# Fitting a minibinder to a DUF3811 protein

The starting design is a 74-residue minibinder that lays two helices against a DUF3811 domain-containing protein from Gammaproteobacteria.

Target sequence: MNRLTNLTPAEKKFIDDAIAAAERAAGKKLNQPNRHIVLNRARAQIESQRYADRQRALREDERQQSDFAWSRPRAPRR

Starting design: SLPNMSRDERIEYLRSKLNAQLQALIELVVAYNKKSDAASGPLSDKLNKELDRIAQPMQREAERDRKELKAILQ

Backbone model:
């Protein structure tokens, strides 16, 4: 079973925020089975987002490596 | 749904939907965590099995949406 490794600060914040929001709404710490449900779902979502971000970055890199015939305006954030 | 959305718009739509599904799951988990306030081992196990059963369709929809997102990006 492969785990997500080397979480970025933003990814760690996403997980921590999901758990903190759940515990704030509950008024107490989640028990371990309930916590694992939220954690595993957040990790699945991060994995999908990493895949999407990698594919988008590959396309942007390919576009920028093409011969540059003219300048484009500043690209909007993705 | 907007079937002629751009590829990037469809990606953002699925990401937003997945976030909303996560929030809905959190609300369900919170409700069951409150039910488990003083639960012993056998009662706690029963409540967790019930939570898993009720959450199952939500998890299947989210998995379908994650697979669709990956398929768009291949």
């Amino acid at each position: 079973m492969n785990r997500l490794t080397n979480l970025t600060p933003a990814e760690k914040k996403f997980i921590d925020d999901a758990i903190a929001a759940a515990e704030r709404a509950a008024g107490k710490k989640l028990n371990q089975p309930n916590r694992h449900i939220v954690l595993n779902r957040a990790r699945a979502q991060i994995e999908s987002q990493r895949y999407a971000d990698r594919q988008r970055a590959l396309r942007e890199d390919e576009r920028q490596q093409s011969d540059f015939a003219w300048s484009r305006p500043r690209a909007p954030r993705r | 749904s907007l079937p002629n959305m751009s590829r990037d718009e469809r990606i953002e739509y699925l990401r937003s939907k997945l976030n909303a599904q996560l929030q809905a799951l959190i609300e369900l988990v919170v409700a069951y965590n409150k039910k488990s306030d003083a639960a012993s081992g056998p009662l706690s196990d029963k409540l967790n099995k019930e939570l898993d059963r009720i959450a199952q369709p939500m998890q299947r929809e989210a998995e379908r949406d994650r697979k669709e997102l990956k398929a768009i990006l291949q």

Helix 1 supplies a nonpolar stripe, L22, L25, I26, V29 and V30, that rests on target residues including F14, A22, I37, V38 and R41. Further along, N33 and D37 meet the target loop spanning K28 to N31. Helix 2 runs alongside, placing L51 on target I37, and R66, K70 and L73 along target A44 to Q55.

All structures and effects on binding here come from a prediction model, not a laboratory test. Each variant is built on and compared with the best design so far, called the parent sequence. Residues belong to the binder unless marked as the target's.

## Helix 1 and the target loop

Problem: Would one expect the L22Y variant to bind less well than the parent sequence?

Solution: Yes, far weaker binding is predicted. L22 nestles against target F14 and R41, whereas the tyrosine variant cannot be placed reliably. A rigid ring with a polar tip may be too much for this space.

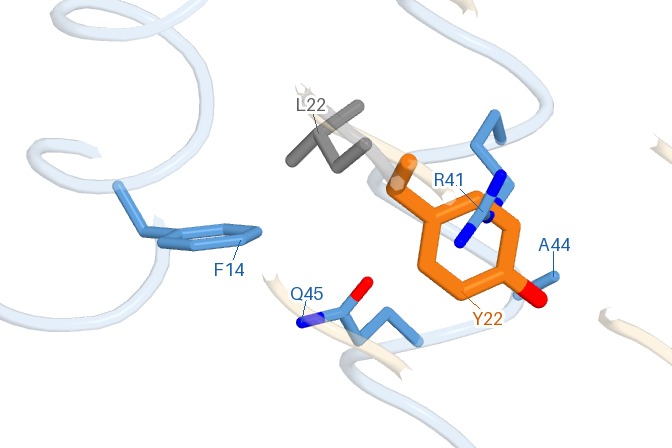
L22Y is overlaid on the earlier pose near target F14 and R41, with the old side chain gray, the new one orange and target residues blue. These views use one predicted model apiece and draw its polar contacts as dashes; the text follows the consensus of the predictions, so the two can differ.

Problem: What is the verdict on N33Q: a help, a hindrance or neither?

Solution: A large predicted help, and Q33 joins the parent sequence. Like asparagine, glutamine rests on target L30 and hydrogen-bonds to target N34 and the backbone of target N31. It trades a bond to the target N31 side chain for one to the target K29 backbone. The extra methylene plausibly brings the amide within better reach of the loop.

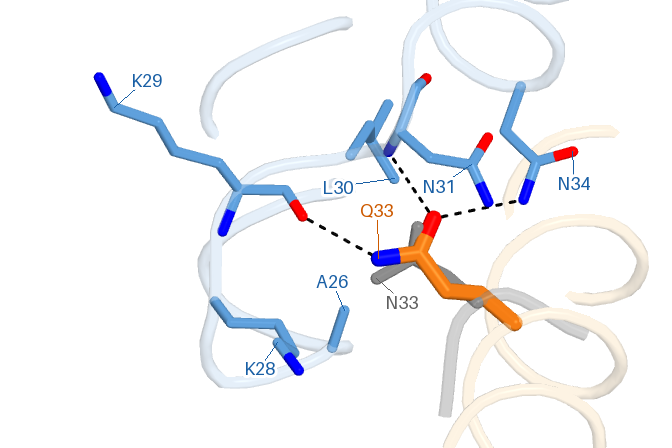
N33Q is shown with target K29, L30, N31 and N34.

Problem: Is S36I enhancing, neutral or detrimental for predicted affinity?

Solution: Strongly detrimental in the model. S36 has no lasting contact, and isoleucine only grazes target N31 and N34, while Q33 loses its bond to the target K29 backbone. A branched, greasy neighbor may disturb this polar network.

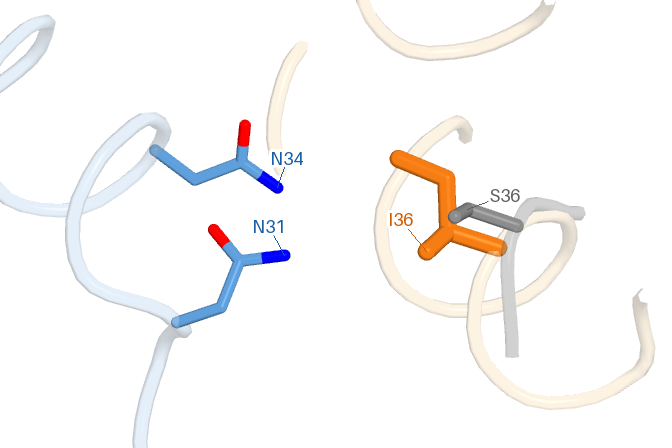
S36I appears beside target N31 and N34.

## The nonpolar stripe and its helix 2 neighbors

Problem: Should L25F with I26V be expected to weaken binding?

Solution: Yes, a large loss is predicted. F25 keeps leucine's contacts with target I37 and R41 and adds target V38. V26 still meets target A22 and V38 but no longer reaches target A18. Either the ring's bulk or the gap left by valine could be responsible.

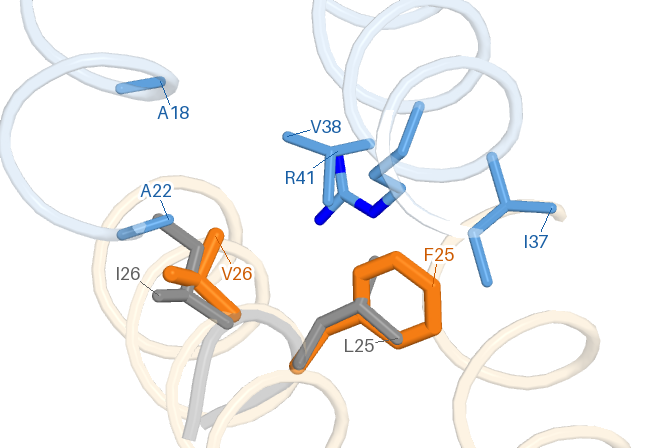
L25F and I26V are shown with target A18, A22, I37, V38 and R41.

Problem: Do V29M and R66F together help binding, hinder it or neither?

Solution: They are predicted to hinder it severely. V29 fits against target N34, I37 and V38, and R66 lies on target A44 and S48. The variant has no dependable binding arrangement, so the longer methionine cannot be judged apart from the loss of arginine's polar tip.

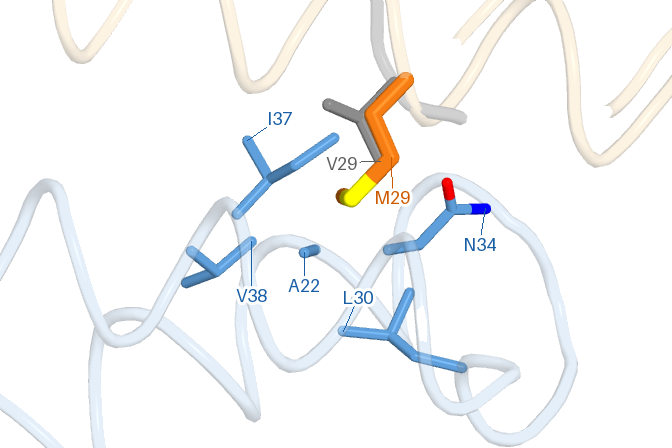
V29M is drawn near target N34, I37 and V38.

Problem: How would you classify L51H with L69T: enhancing, neutral or detrimental?

Solution: Highly detrimental to predicted affinity. L51 covers target I37, while L69 merely brushes target A52, and with both replaced no convincing complex emerges. Putting polar histidine against isoleucine is a plausible cost, though the pair leaves that unproven.

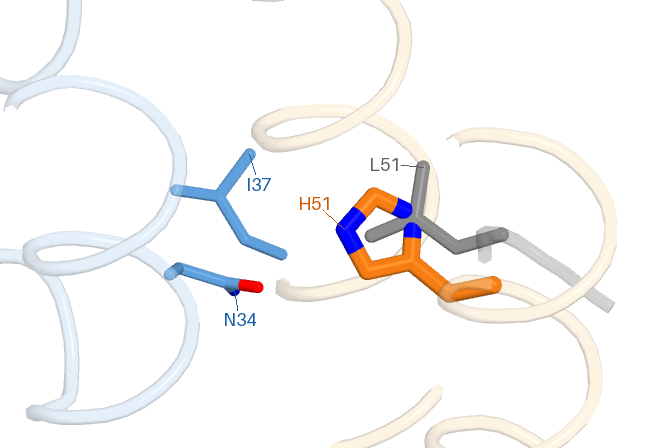
L51H appears with target N34 and I37.

Problem: Is the V30I variant expected to bind less well than the parent sequence?

Solution: Yes, much weaker binding is predicted. Valine touches target A22, A25 and A26, while isoleucine loses target A25 despite being larger. These alanines seem to form a close-fitting surface with little room for another carbon.

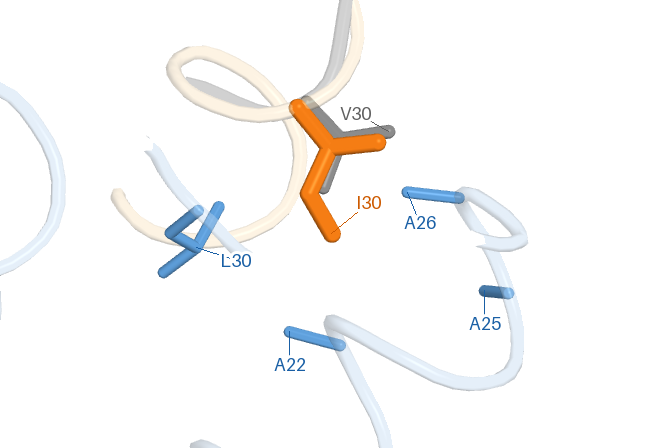
V30I is shown with target A22, A25 and A26.

Problem: Is Q59I a help, a hindrance or neither?

Solution: A predicted hindrance. Q59 lightly touches target I37 and R41, and isoleucine holds neither. Elsewhere, A62 gains contact with target R41 and R66 hydrogen-bonds to target S48, but these do not compensate. Position 59 may prefer a polar group near the target's arginine.

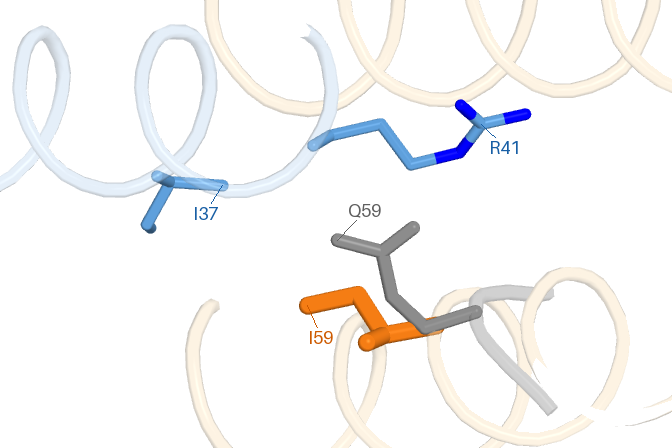
Q59I is drawn beside target I37 and R41.

## Around the target loop and alanine patch

Problem: Is Q33W with R66L enhancing, neutral or detrimental?

Solution: Very detrimental, by prediction, and the binder's placement becomes uncertain. Tryptophan cannot reproduce the amide bonding of Q33 at the target loop, while leucine removes a long, charged side chain from beside target A44 and S48. Either edit could matter.

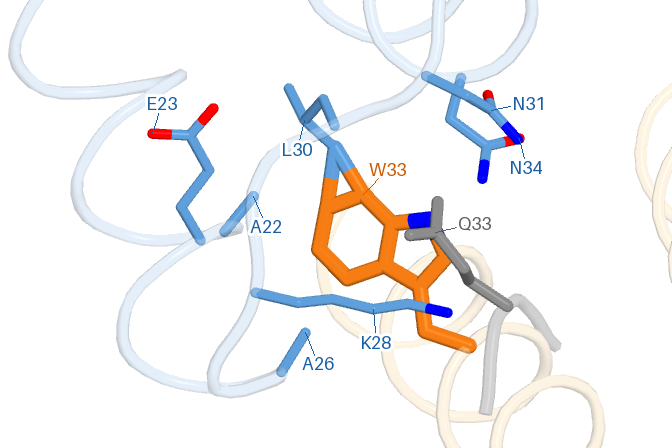
Q33W appears among target A26, L30, N31 and N34.

Problem: Would I11P with Q33M be expected to bind less well than the parent sequence?

Solution: Yes, far weaker binding is expected, and no trustworthy pose emerges. I11 only skims target R56, but proline could disrupt helix 1 itself. Methionine roughly matches glutamine's length yet lacks the amide that bonds to target K29, N31 and N34.

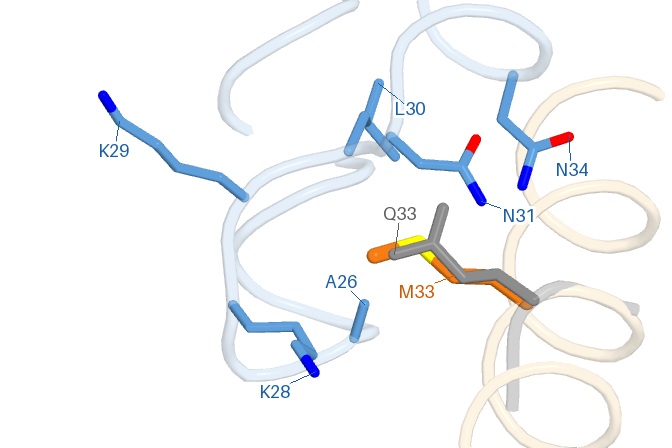
Q33M is shown with target K29, L30, N31 and N34.

Problem: What is your verdict on V30A with N48Q: help, hindrance or neither?

Solution: A predicted help, and both edits enter the parent sequence. Alanine covers target A22, A25 and A26 just as valine does, with less bulk. N48 has no steady contact by this stage, whereas Q48 reaches target P33 and hydrogen-bonds to target N34. Nearby, I26 trades target V38 for target A21, and Q33 settles against target A26 and K28 while releasing the target K29 backbone. A closer fit and the new bond may both contribute.

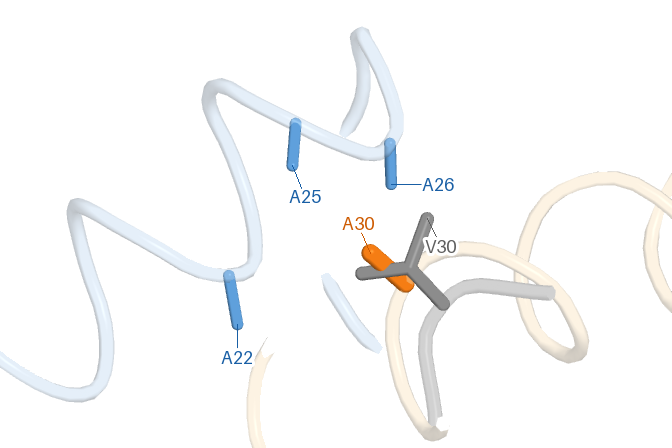
V30A is drawn with target A22, A25 and A26.

## Around target R41

Problem: How does L25V with Q59N rate: enhancing, neutral or detrimental?

Solution: Neutral for computed affinity, so neither is kept. The shorter V25 retains target R41 but loses target I37, while N59 turns a glancing contact with target R41 into a hydrogen bond. The loss and gain may cancel.

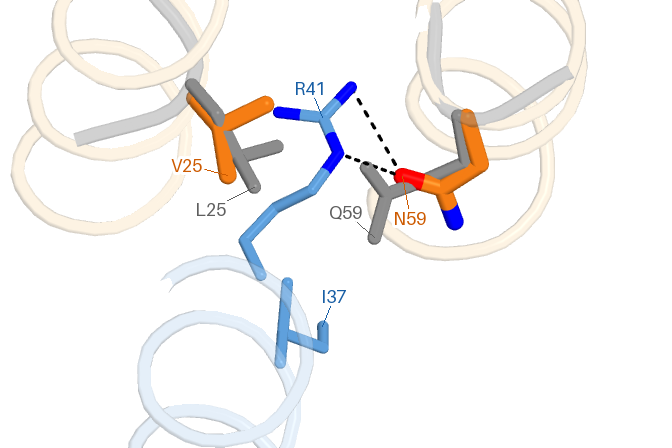
L25V and Q59N appear with target I37 and R41.

Problem: Should Q48H with A62Q be expected to bind less well than the parent sequence?

Solution: No, comparable binding is predicted, and the parent sequence stands. H48 stays on target P33 but gives up the bond to target N34. Q62 leans on target R41, which alanine hardly reaches, perhaps making up the difference.

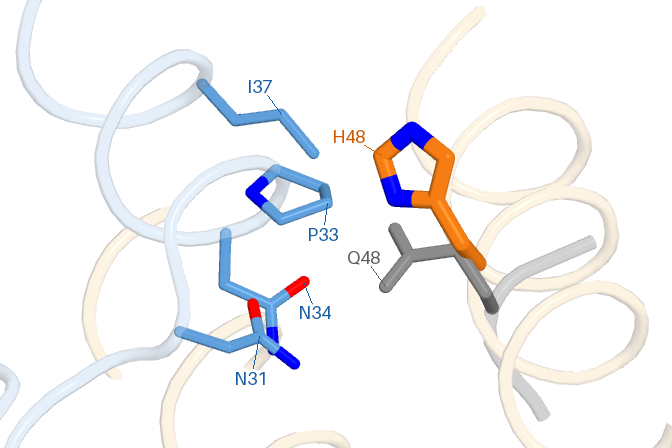
Q48H is shown near target P33 and N34.

Problem: Are L18Y and Y32N together a help, a hindrance or neither?

Solution: A major predicted hindrance. Y18 keeps leucine's backbone hydrogen bond to target R41 and adds packing on target R41 and Q45. N32 hydrogen-bonds to target N34, which Y32 only brushes. These apparent gains do not explain the result.

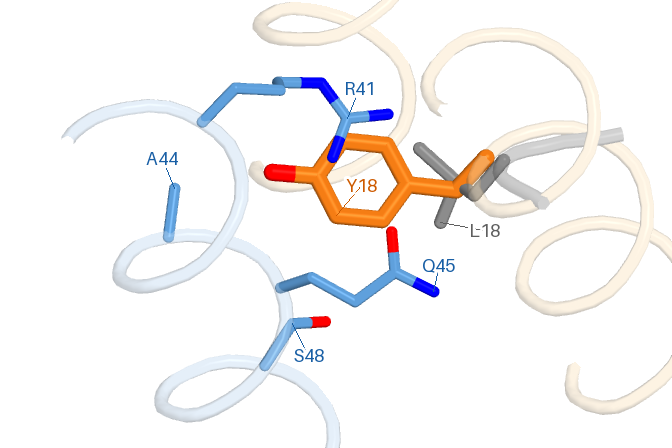
L18Y is drawn beside target R41 and Q45.

Problem: Would you class L25Y with Q48V as enhancing, neutral or detrimental?

Solution: Sharply detrimental in the model, with no reliable docking arrangement. Tyrosine puts a large ring where leucine fits against target I37 and R41, and valine cannot supply the bond from Q48 to target N34. Their separate costs are unknown.

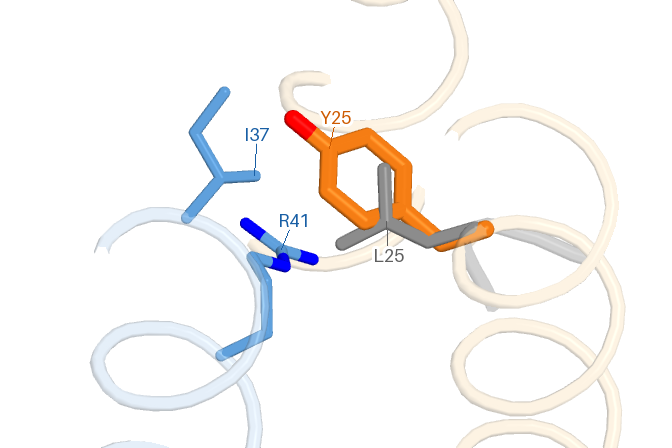
L25Y appears beside target I37 and R41.

Problem: Would one expect Q59T with L69Y to weaken binding?

Solution: No, better binding is expected, and both edits pass into the parent sequence. T59 hydrogen-bonds to target R41, which glutamine only grazes, and Y69 rests on target S48, where leucine has no lasting contact. R66 also bonds to the target A44 backbone and no longer sits close to the like charge of target R41. These gains seem to outweigh lost hydrogen bonds from L18 to target R41 and from K34 to target A25, though neither edit can take sole credit.

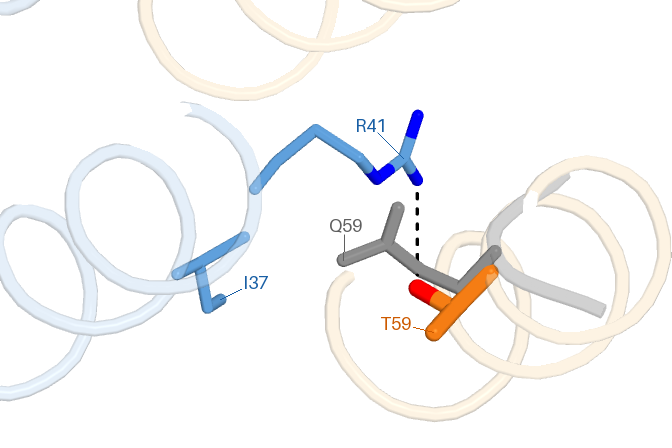
Q59T is shown with target I37 and R41.

Problem: Does M58Q help, hinder or do neither?

Solution: Neither, really, according to the prediction, so M58 stays. Both side chains scarcely reach target R41, which probably leaves the interface indifferent to the change in polarity.

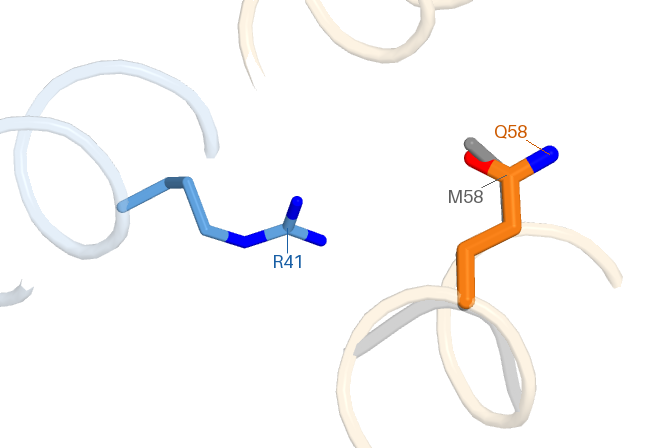
M58Q is drawn near target R41.

## Packing along both helices

Problem: Is L22M with L73T enhancing, neutral or detrimental?

Solution: Neutral for predicted affinity, and both leucines stay. M22 keeps target R41 and exchanges target F14 and Q45 for target A42, suggesting that a flexible nonpolar chain can adapt here. T73 retains target A52 and a backbone bond to target R59 but loses target Y51 and Q55. R66 also loses its salt bridge to target E47, while Y69 gains a bond to target Q49. The contacts leave unclear why the losses cost so little.

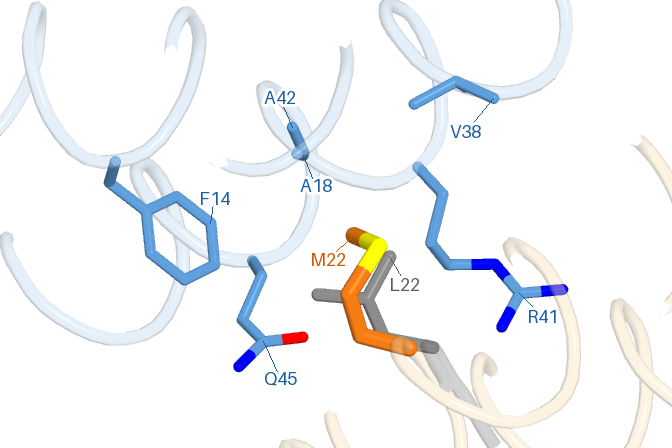
L22M appears among target F14, R41, A42 and Q45.

Problem: Should V29F with Q33M be expected to bind less well than the parent sequence?

Solution: Yes, far weaker binding is predicted, with no well-defined complex. V29 is enclosed by target L30, N34, I37 and V38, where a ring may not fit. Methionine also removes the bonds from Q33 to target N31 and N34, so either edit could be at fault.

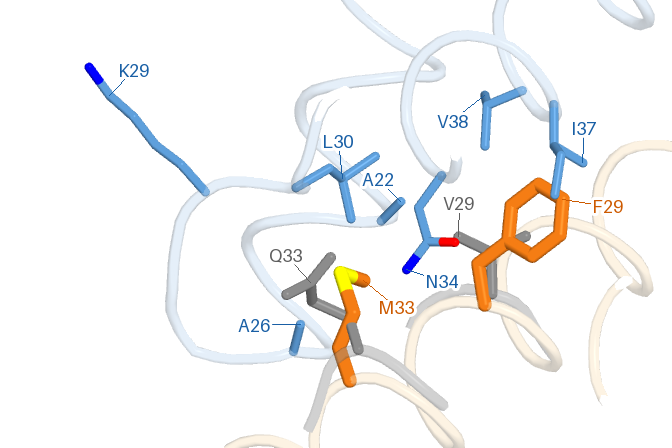
V29F and Q33M are overlaid on the earlier pose near target L30, N34, I37 and V38.

## What this target wants

The best design carries V30A, N33Q, N48Q, Q59T and L69Y. It has a confidently modelled interface and is predicted to bind far better than the start.

Final design: SLPNMSRDERIEYLRSKLNAQLQALIELVAAYQKKSDAASGPLSDKLQKELDRIAQPMTREAERDRKEYKAILQ

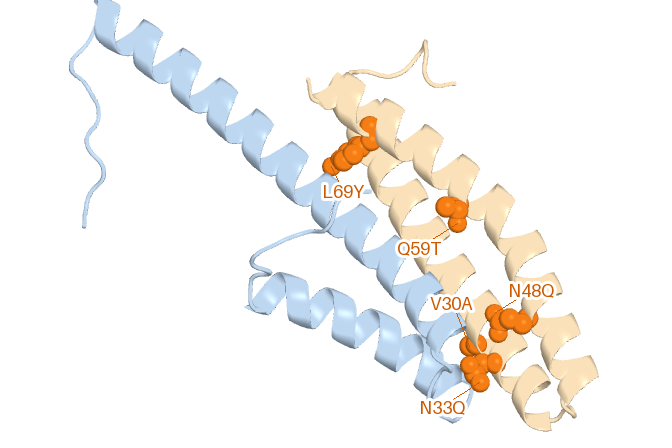
The final complex shows the target in pale blue and the binder in pale orange, with side chains that differ from the start as orange spheres.

The predictions favor an aliphatic stripe of modest size on helix 1: L22, L25, I26 and V29, with a small residue at 30 facing the target's alanines and L51 covering target I37 from helix 2. Avoid tyrosine at 22 and isoleucine at 30. Rings at 25 and larger side chains at 29 also fare poorly, although only paired edits test them.

At the target loop, the predictions favor glutamine at 33, the clearest single gain, and disfavor isoleucine at 36. In the best design, Q48 adds a hydrogen bond to target N34 and D37 forms a salt bridge with target K28.

Further along helix 2, they favor a small hydrogen-bonding partner for target R41 at 59, together with tyrosine at 69, while R66 and K70 pair with target E47. Avoid isoleucine at 59, and treat extra contacts with caution, since they do not by themselves mean stronger predicted binding.